Interviewer: The starting design is a nanobody against a DUF2750 domain-containing protein from Bacillales.

Target: MLQIRGEIQMNLEIDSQRRYQQFLSRTIQTNEVWGLVNKDGWCVCPSNDFLDTDVMLFWSDRAYANQCAIEEWSNYTPQEIPLTEFIDQWLTGMNEDGLMVGLNWNVQLIGLELEPLKVKADFELKL

Starting nanobody: DVQLVESGGGLVQPGGSLRLSCAASESSFSSYSMAWYRQGPGEQRELVAVIYSSGSTNYADSVKGRFTISRDNAKNMVYLLMSNLRPEDTAVYYCNRMWGGPWGQGTQVTVSS

How does it sit?

Designer: Its CDR2 lies against a target helix. Tyr52 rests on the target's Thr92, Gly93 and Glu96, while Tyr52 and Asn58 hydrogen-bond to the helix backbone. Nanobody Ser33 and Ser54 hydrogen-bond to the target's Asp97 and Glu96, respectively. In CDR3, Trp99 nestles among the target's Met56, Trp90, Gly93, Met94 and Leu99, and Gly101 reaches the target loop at Asp40. Numbering is sequential along each chain, with no antibody scheme. All structures and binding outcomes here are computed predictions, with no measurements behind them.

Interviewer: What happens to binding with Ser33→Leu, Val50→Phe and Gly101→Ile together?

Designer: It likely goes down, and no reliable pose emerges. Leucine cannot make Ser33's hydrogen bond to the target's Asp97, and the other mutations add bulk near the target's Gln89 and Asp40. Any of them could contribute.

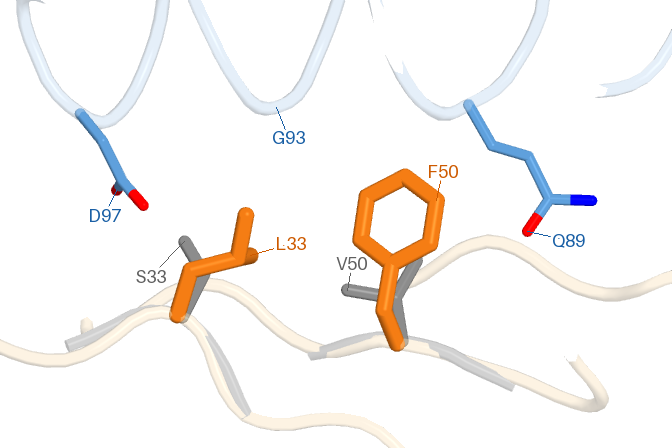
Ser33→Leu and Val50→Phe, laid onto the earlier pose near target Gln89, Gly93 and Asp97, with old side chains gray, new ones orange and target residues blue. Here and below, any dashes link polar atoms that lie close in one sampled model; the discussion ignores those that don't recur across predictions.

Interviewer: True or false: Gly101→Ile alone strengthens binding.

Designer: False; predicted binding is essentially unchanged. A backbone hydrogen bond to the target's Asp40 gives way to a hydrophobic contact with its Val37, perhaps an even trade. The starting design remains the running best.

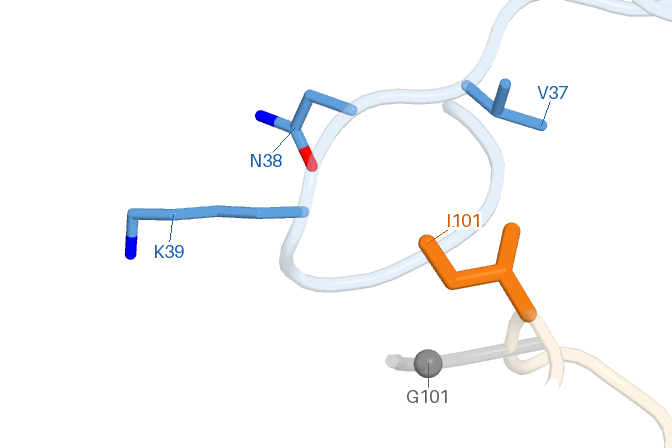
Gly101→Ile near target Val37, Asn38 and Lys39, with the old binder laid onto the new pose.

Interviewer: Verdict on Tyr59→Phe?

Designer: Neutral, by prediction, so it is not kept. Either ring at this CDR2 position only grazes the target's Gln89, so the hydroxyl seems to matter little.

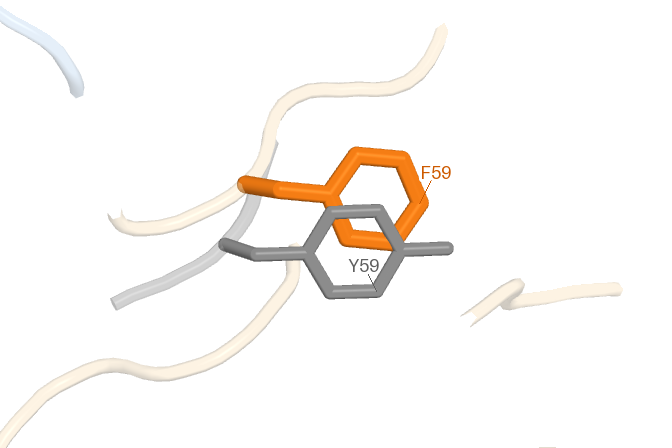
Tyr59→Phe, with no target residue close enough to be drawn.

Interviewer: How does Gly100→Leu change binding?

Designer: It is expected to leave binding as is. Glycine skims the target's Asp40 and Gly41, and leucine adds only a glancing touch on its Val44. Nanobody Ser33 gains a backbone hydrogen bond to the target's Asp97, but the running best stands.

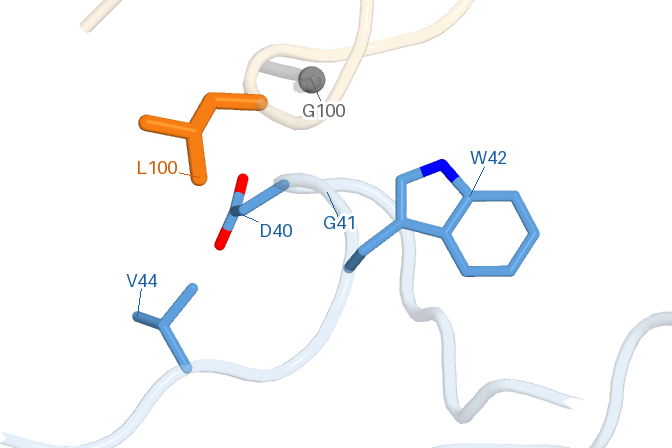
Gly100→Leu beside target Asp40, Gly41, Trp42 and Val44.

Interviewer: What happens to binding in the Pro102→Ser mutant?

Designer: It likely goes up, making this the running best. Proline hardly meets the target's Lys39 and Asp40, whereas serine hydrogen-bonds to the Lys39 backbone through both its own backbone and its side chain. Unlike proline, it has a backbone NH and a hydroxyl, which plausibly help CDR3 pair with this loop.

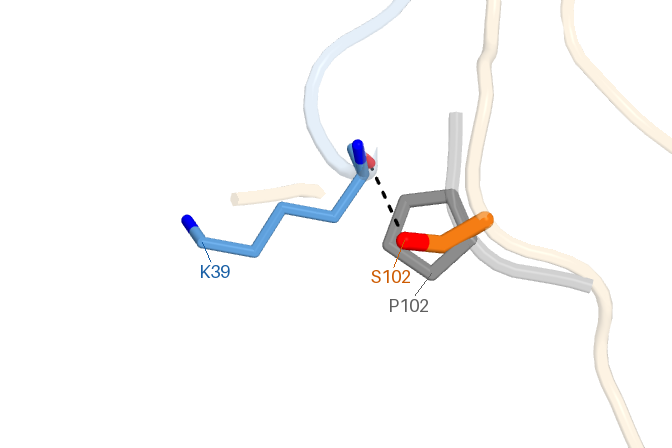
Pro102→Ser beside target Lys39, with the old binder laid onto the new pose.

Interviewer: True or false: adding Tyr52→Trp, Ser56→Ile and Arg97→Thr strengthens binding.

Designer: False; predicted binding gets much weaker, with no trustworthy pose. In the running best, Tyr52 hydrogen-bonds to the target's Gln89 backbone, Ser56 bonds to its Glu96, and Arg97 brushes its Asp40. Removing both CDR2 hydroxyls and enlarging the ring may spoil the fit to the helix, though the effects cannot be separated.

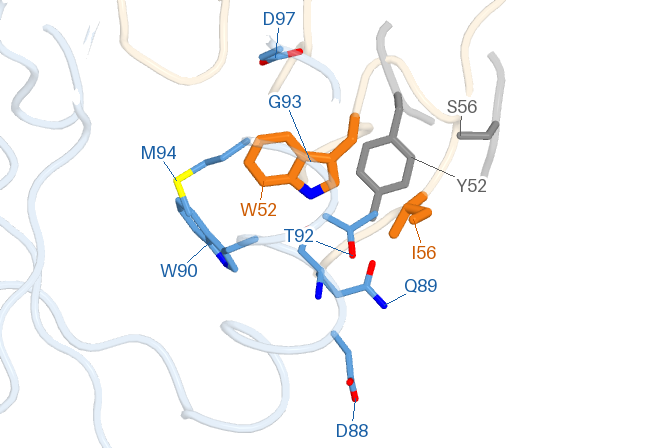
Tyr52→Trp and Ser56→Ile near target Asp88, Gln89, Thr92, Gly93 and Asp97.

Interviewer: Verdict on Asn58→Tyr with Trp99→Tyr?

Designer: Detrimental, in the prediction. Tyr58 trades a hydrogen bond to the target's Asp88 backbone for one to its Gln89, and nanobody Tyr52 loses its bond to the Gln89 backbone. Tyr99 keeps most of tryptophan's contacts, including a backbone bond that the running best makes with the target's Trp42, and adds hydrogen bonds to the helix backbone. A disturbed CDR2 or a hydroxyl in a greasy pocket might outweigh those gains.

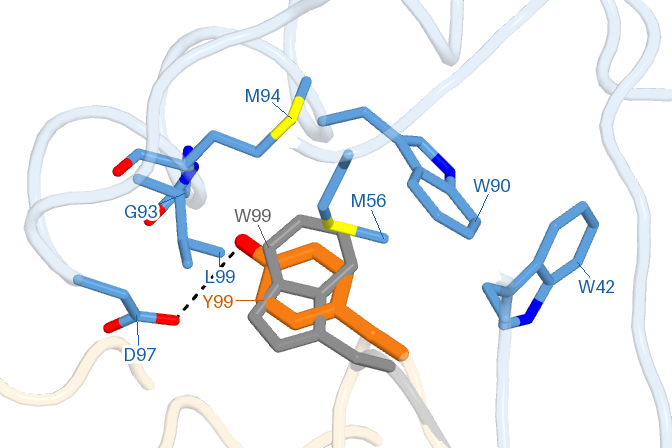
Trp99→Tyr among target Trp42, Met56, Trp90, Gly93, Met94, Asp97 and Leu99.

Interviewer: What does Gly101→Ala do to binding?

Designer: The models say it erodes binding. Glycine lies lightly along the target loop from Val37 to Gly41. Alanine presses on that Gly41, and nanobody Trp99 loses its backbone bond to the target's Trp42. Isoleucine was tolerated in the starting design, which lacked that bond, so the cost may depend on how CDR3 is seated.

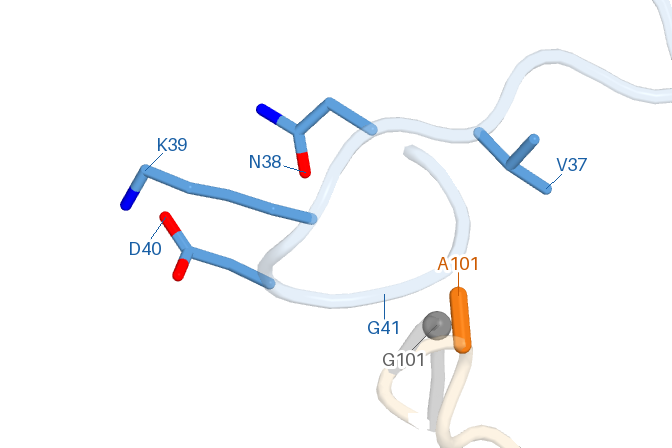
Gly101→Ala along the target loop from Val37 to Gly41.

Interviewer: What happens to binding with Met98→Leu and Trp99→Pro?

Designer: It likely falls sharply, and no dependable pose is found. Met98 only brushes the target, but Trp99 fills the pocket around the target's Met56, Trp90 and Met94. Proline has neither an aromatic ring nor a backbone NH, making it the likelier cause, though it is not tested alone.

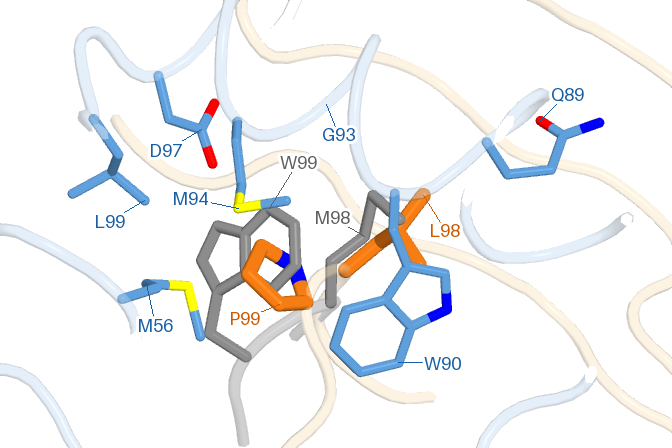
Met98→Leu and Trp99→Pro near target Met56, Gln89, Trp90, Met94 and Leu99.

Interviewer: True or false: Ser33→Asn, Ser54→Arg and Ser102→Arg strengthen binding.

Designer: False; modelled binding gets far weaker, and the pose is uncertain. The three serines hydrogen-bond to the target's Asp97, Glu96 and Lys39 backbone, respectively. Larger side chains may be unable to reproduce those short links, even where an arginine faces an acid.

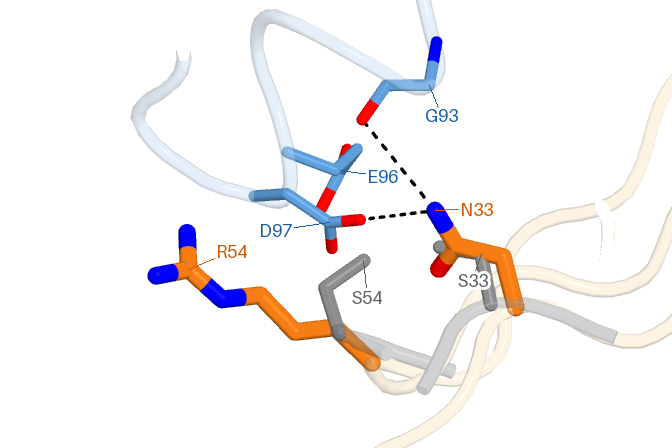
Ser33→Asn and Ser54→Arg near target Gly93, Glu96 and Asp97.

Interviewer: Verdict on Trp99→Phe with Ser102→Asp?

Designer: Predicted to be beneficial, and both enter the running best. Phe99 keeps the pocket contacts and the backbone bond to the target's Trp42, while giving up the hydrogen bond to its Asp97. Asp102 keeps only the backbone-to-backbone bond with the target's Lys39. The contacts don't explain the gain. A purely hydrophobic ring may suit the pocket, or aspartate the nearby lysine.

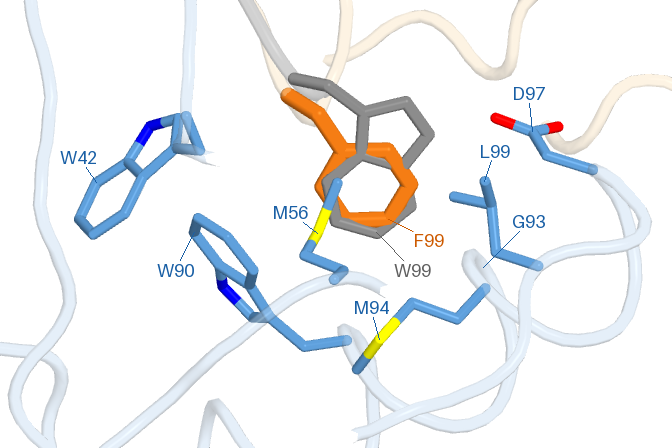
Trp99→Phe among target Trp42, Met56, Trp90, Gly93, Met94, Asp97 and Leu99.

Interviewer: How do Ser54→Arg and Gly101→Ser change binding?

Designer: They are predicted to erode it badly. Arg54 turns a hydrogen bond with the target's Glu96 into a salt bridge, and Ser101 bonds to the target backbone at Asn38, Lys39 and Gly41. However, nanobody Phe99 and Asp102 lose their backbone bonds to the target's Trp42 and Lys39. The new contacts seem poor compensation for that pairing.

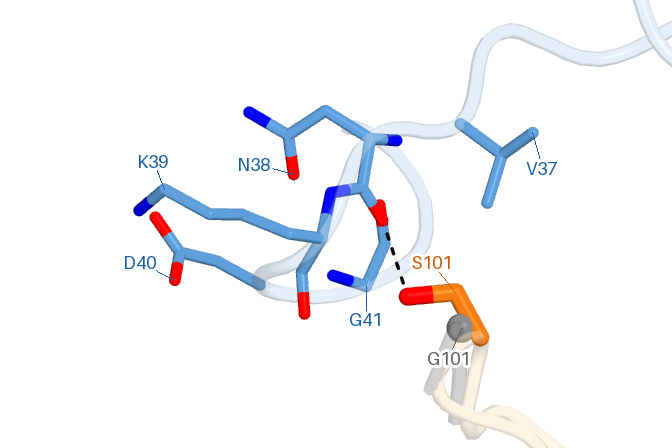
Gly101→Ser along the target loop from Val37 to Gly41.

Interviewer: What happens to binding in the mutant with Tyr52→Gln and Ser53→Arg?

Designer: It likely drops steeply, with no credible pose. Glutamine removes the ring that covers the target's Thr92, Gly93 and Glu96. Arginine replaces a small residue that hydrogen-bonds to the Glu96 backbone. Either could unseat CDR2.

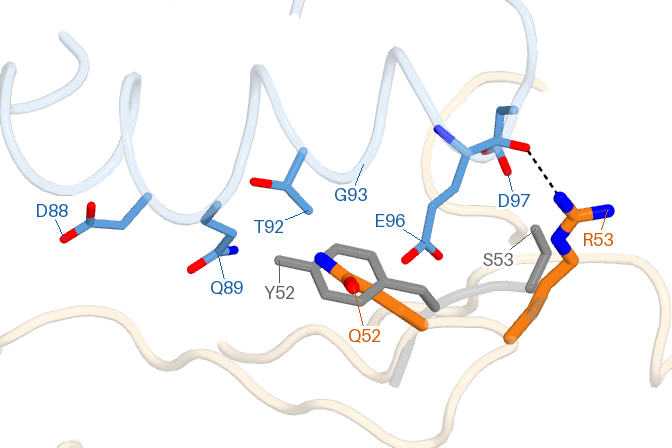
Tyr52→Gln and Ser53→Arg near target Gln89, Thr92, Gly93, Glu96 and Asp97.

Interviewer: True or false: Ser56→Asp, Met98→Phe and Gly101→Glu strengthen binding.

Designer: False; expected binding gets much weaker. Asp56 puts a negative charge beside the target's Glu96, and Phe98 extends methionine's contacts to the target's Gly93. Glu101 lies against the target loop and hydrogen-bonds to its Trp42, but the backbone bonds from nanobody positions 99 and 102 disappear again. Repulsion and a displaced CDR3 are both plausible causes.

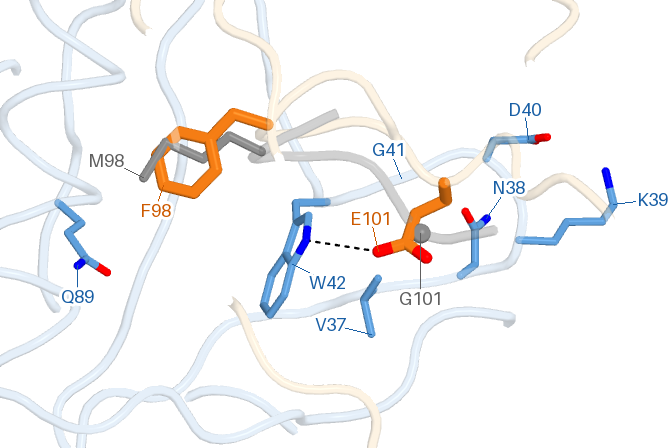
Gly101→Glu and Met98→Phe near the target's Val37 to Trp42 stretch and Gln89.

Interviewer: Verdict on Gly101→Ala, now alongside Phe99 and Asp102?

Designer: Strongly detrimental, as computed. Alanine only grazes the target's Asp40, both flanking backbone bonds are lost, and nanobody Met98 leaves the target's Trp90. This lone mutation suggests that the paired loop needs glycine's small size or flexibility.

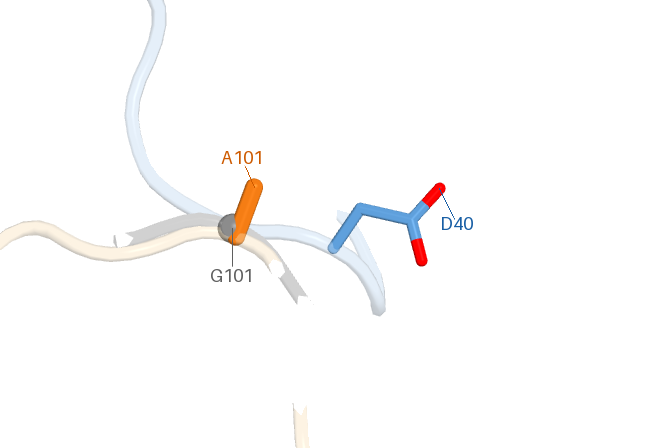
Gly101→Ala near target Asp40, with the old binder laid onto the new pose.

Interviewer: What do Tyr59→Pro, Met98→Leu and Asp102→Ser do to binding?

Designer: They are predicted to boost it, and all three join the running best. Pro59, like tyrosine, scarcely reaches the target's Gln89. Leu98 keeps methionine's contact with the target's Trp90 but not with its Gln89. Ser102 bonds to the target's Lys39 backbone through its side chain, replacing the backbone-to-backbone link. Nanobody Gly100 also gains a backbone hydrogen bond to the target's Trp42. CDR3 may be better seated, but no single mutation can take the credit.

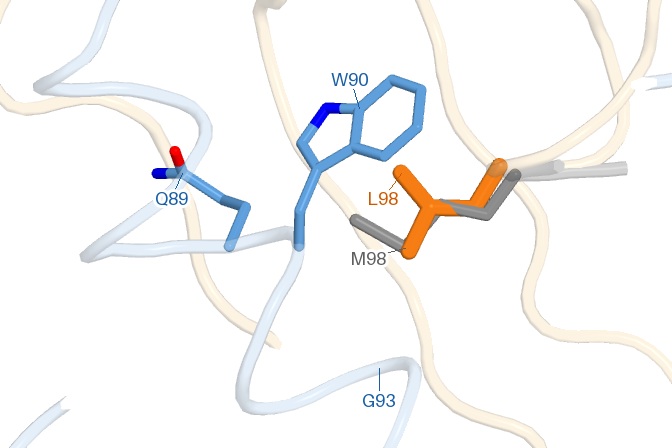
Met98→Leu near target Gln89, Trp90 and Gly93.

Interviewer: What happens to binding in the Gly100→Ile mutant?

Designer: It likely goes down a long way. Isoleucine reaches the target's Val44, but glycine's bond to its Trp42 is gone, as is nanobody Arg97's bond to the target's Asp40 backbone. New backbone bonds from nanobody Ser33 and Ser54 to the helix do not appear to compensate. Leucine was tolerated before the Gly100 bond existed, so this seating of CDR3, or isoleucine's branching near the backbone, may explain the difference.

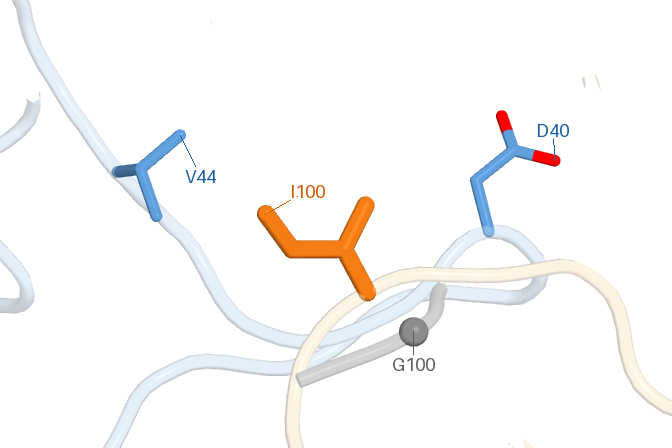
Gly100→Ile near target Asp40 and Val44, with the old binder laid onto the new pose.

Interviewer: Which design is best overall?

Designer: The one carrying Tyr59→Pro, Met98→Leu, Trp99→Phe and Pro102→Ser. It is predicted to bind far better than the start, with a confidently modelled interface, although nanobody Asp1 sits near the like-charged target Asp40.

Final nanobody: DVQLVESGGGLVQPGGSLRLSCAASESSFSSYSMAWYRQGPGEQRELVAVIYSSGSTNPADSVKGRFTISRDNAKNMVYLLMSNLRPEDTAVYYCNRLFGGSWGQGTQVTVSS

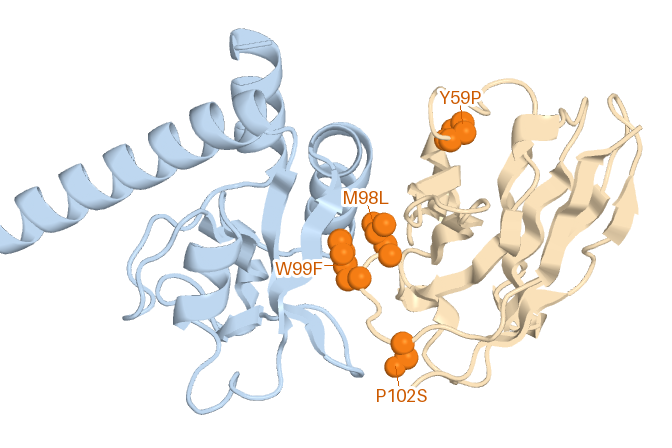
The final complex, with the target pale blue, the binder pale orange and side chains that differ from the start as orange spheres.

Interviewer: What does this target want from a binder?

Designer: The predictions favor an aromatic ring at nanobody position 99, in the pocket formed by the target's Met56, Trp90, Gly93, Met94 and Leu99. The best design has phenylalanine there, with Leu98 beside the target's Trp90. Along the helix, they favor keeping nanobody Tyr52, Asn58 and the small hydrogen-bonding serines at 33, 53 and 54, though that evidence comes from combined mutations. Against the target's Lys39 to Trp42 loop, they favor glycines at 100 and 101 and serine or aspartate at 102, allowing hydrogen bonds to the target backbone.

They disfavor proline at 99 or 102, and probably an acid facing the target's Glu96. Once CDR3 pairs with the target loop, side chains at 100 or 101 are predicted to cost binding, even when they add contacts of their own.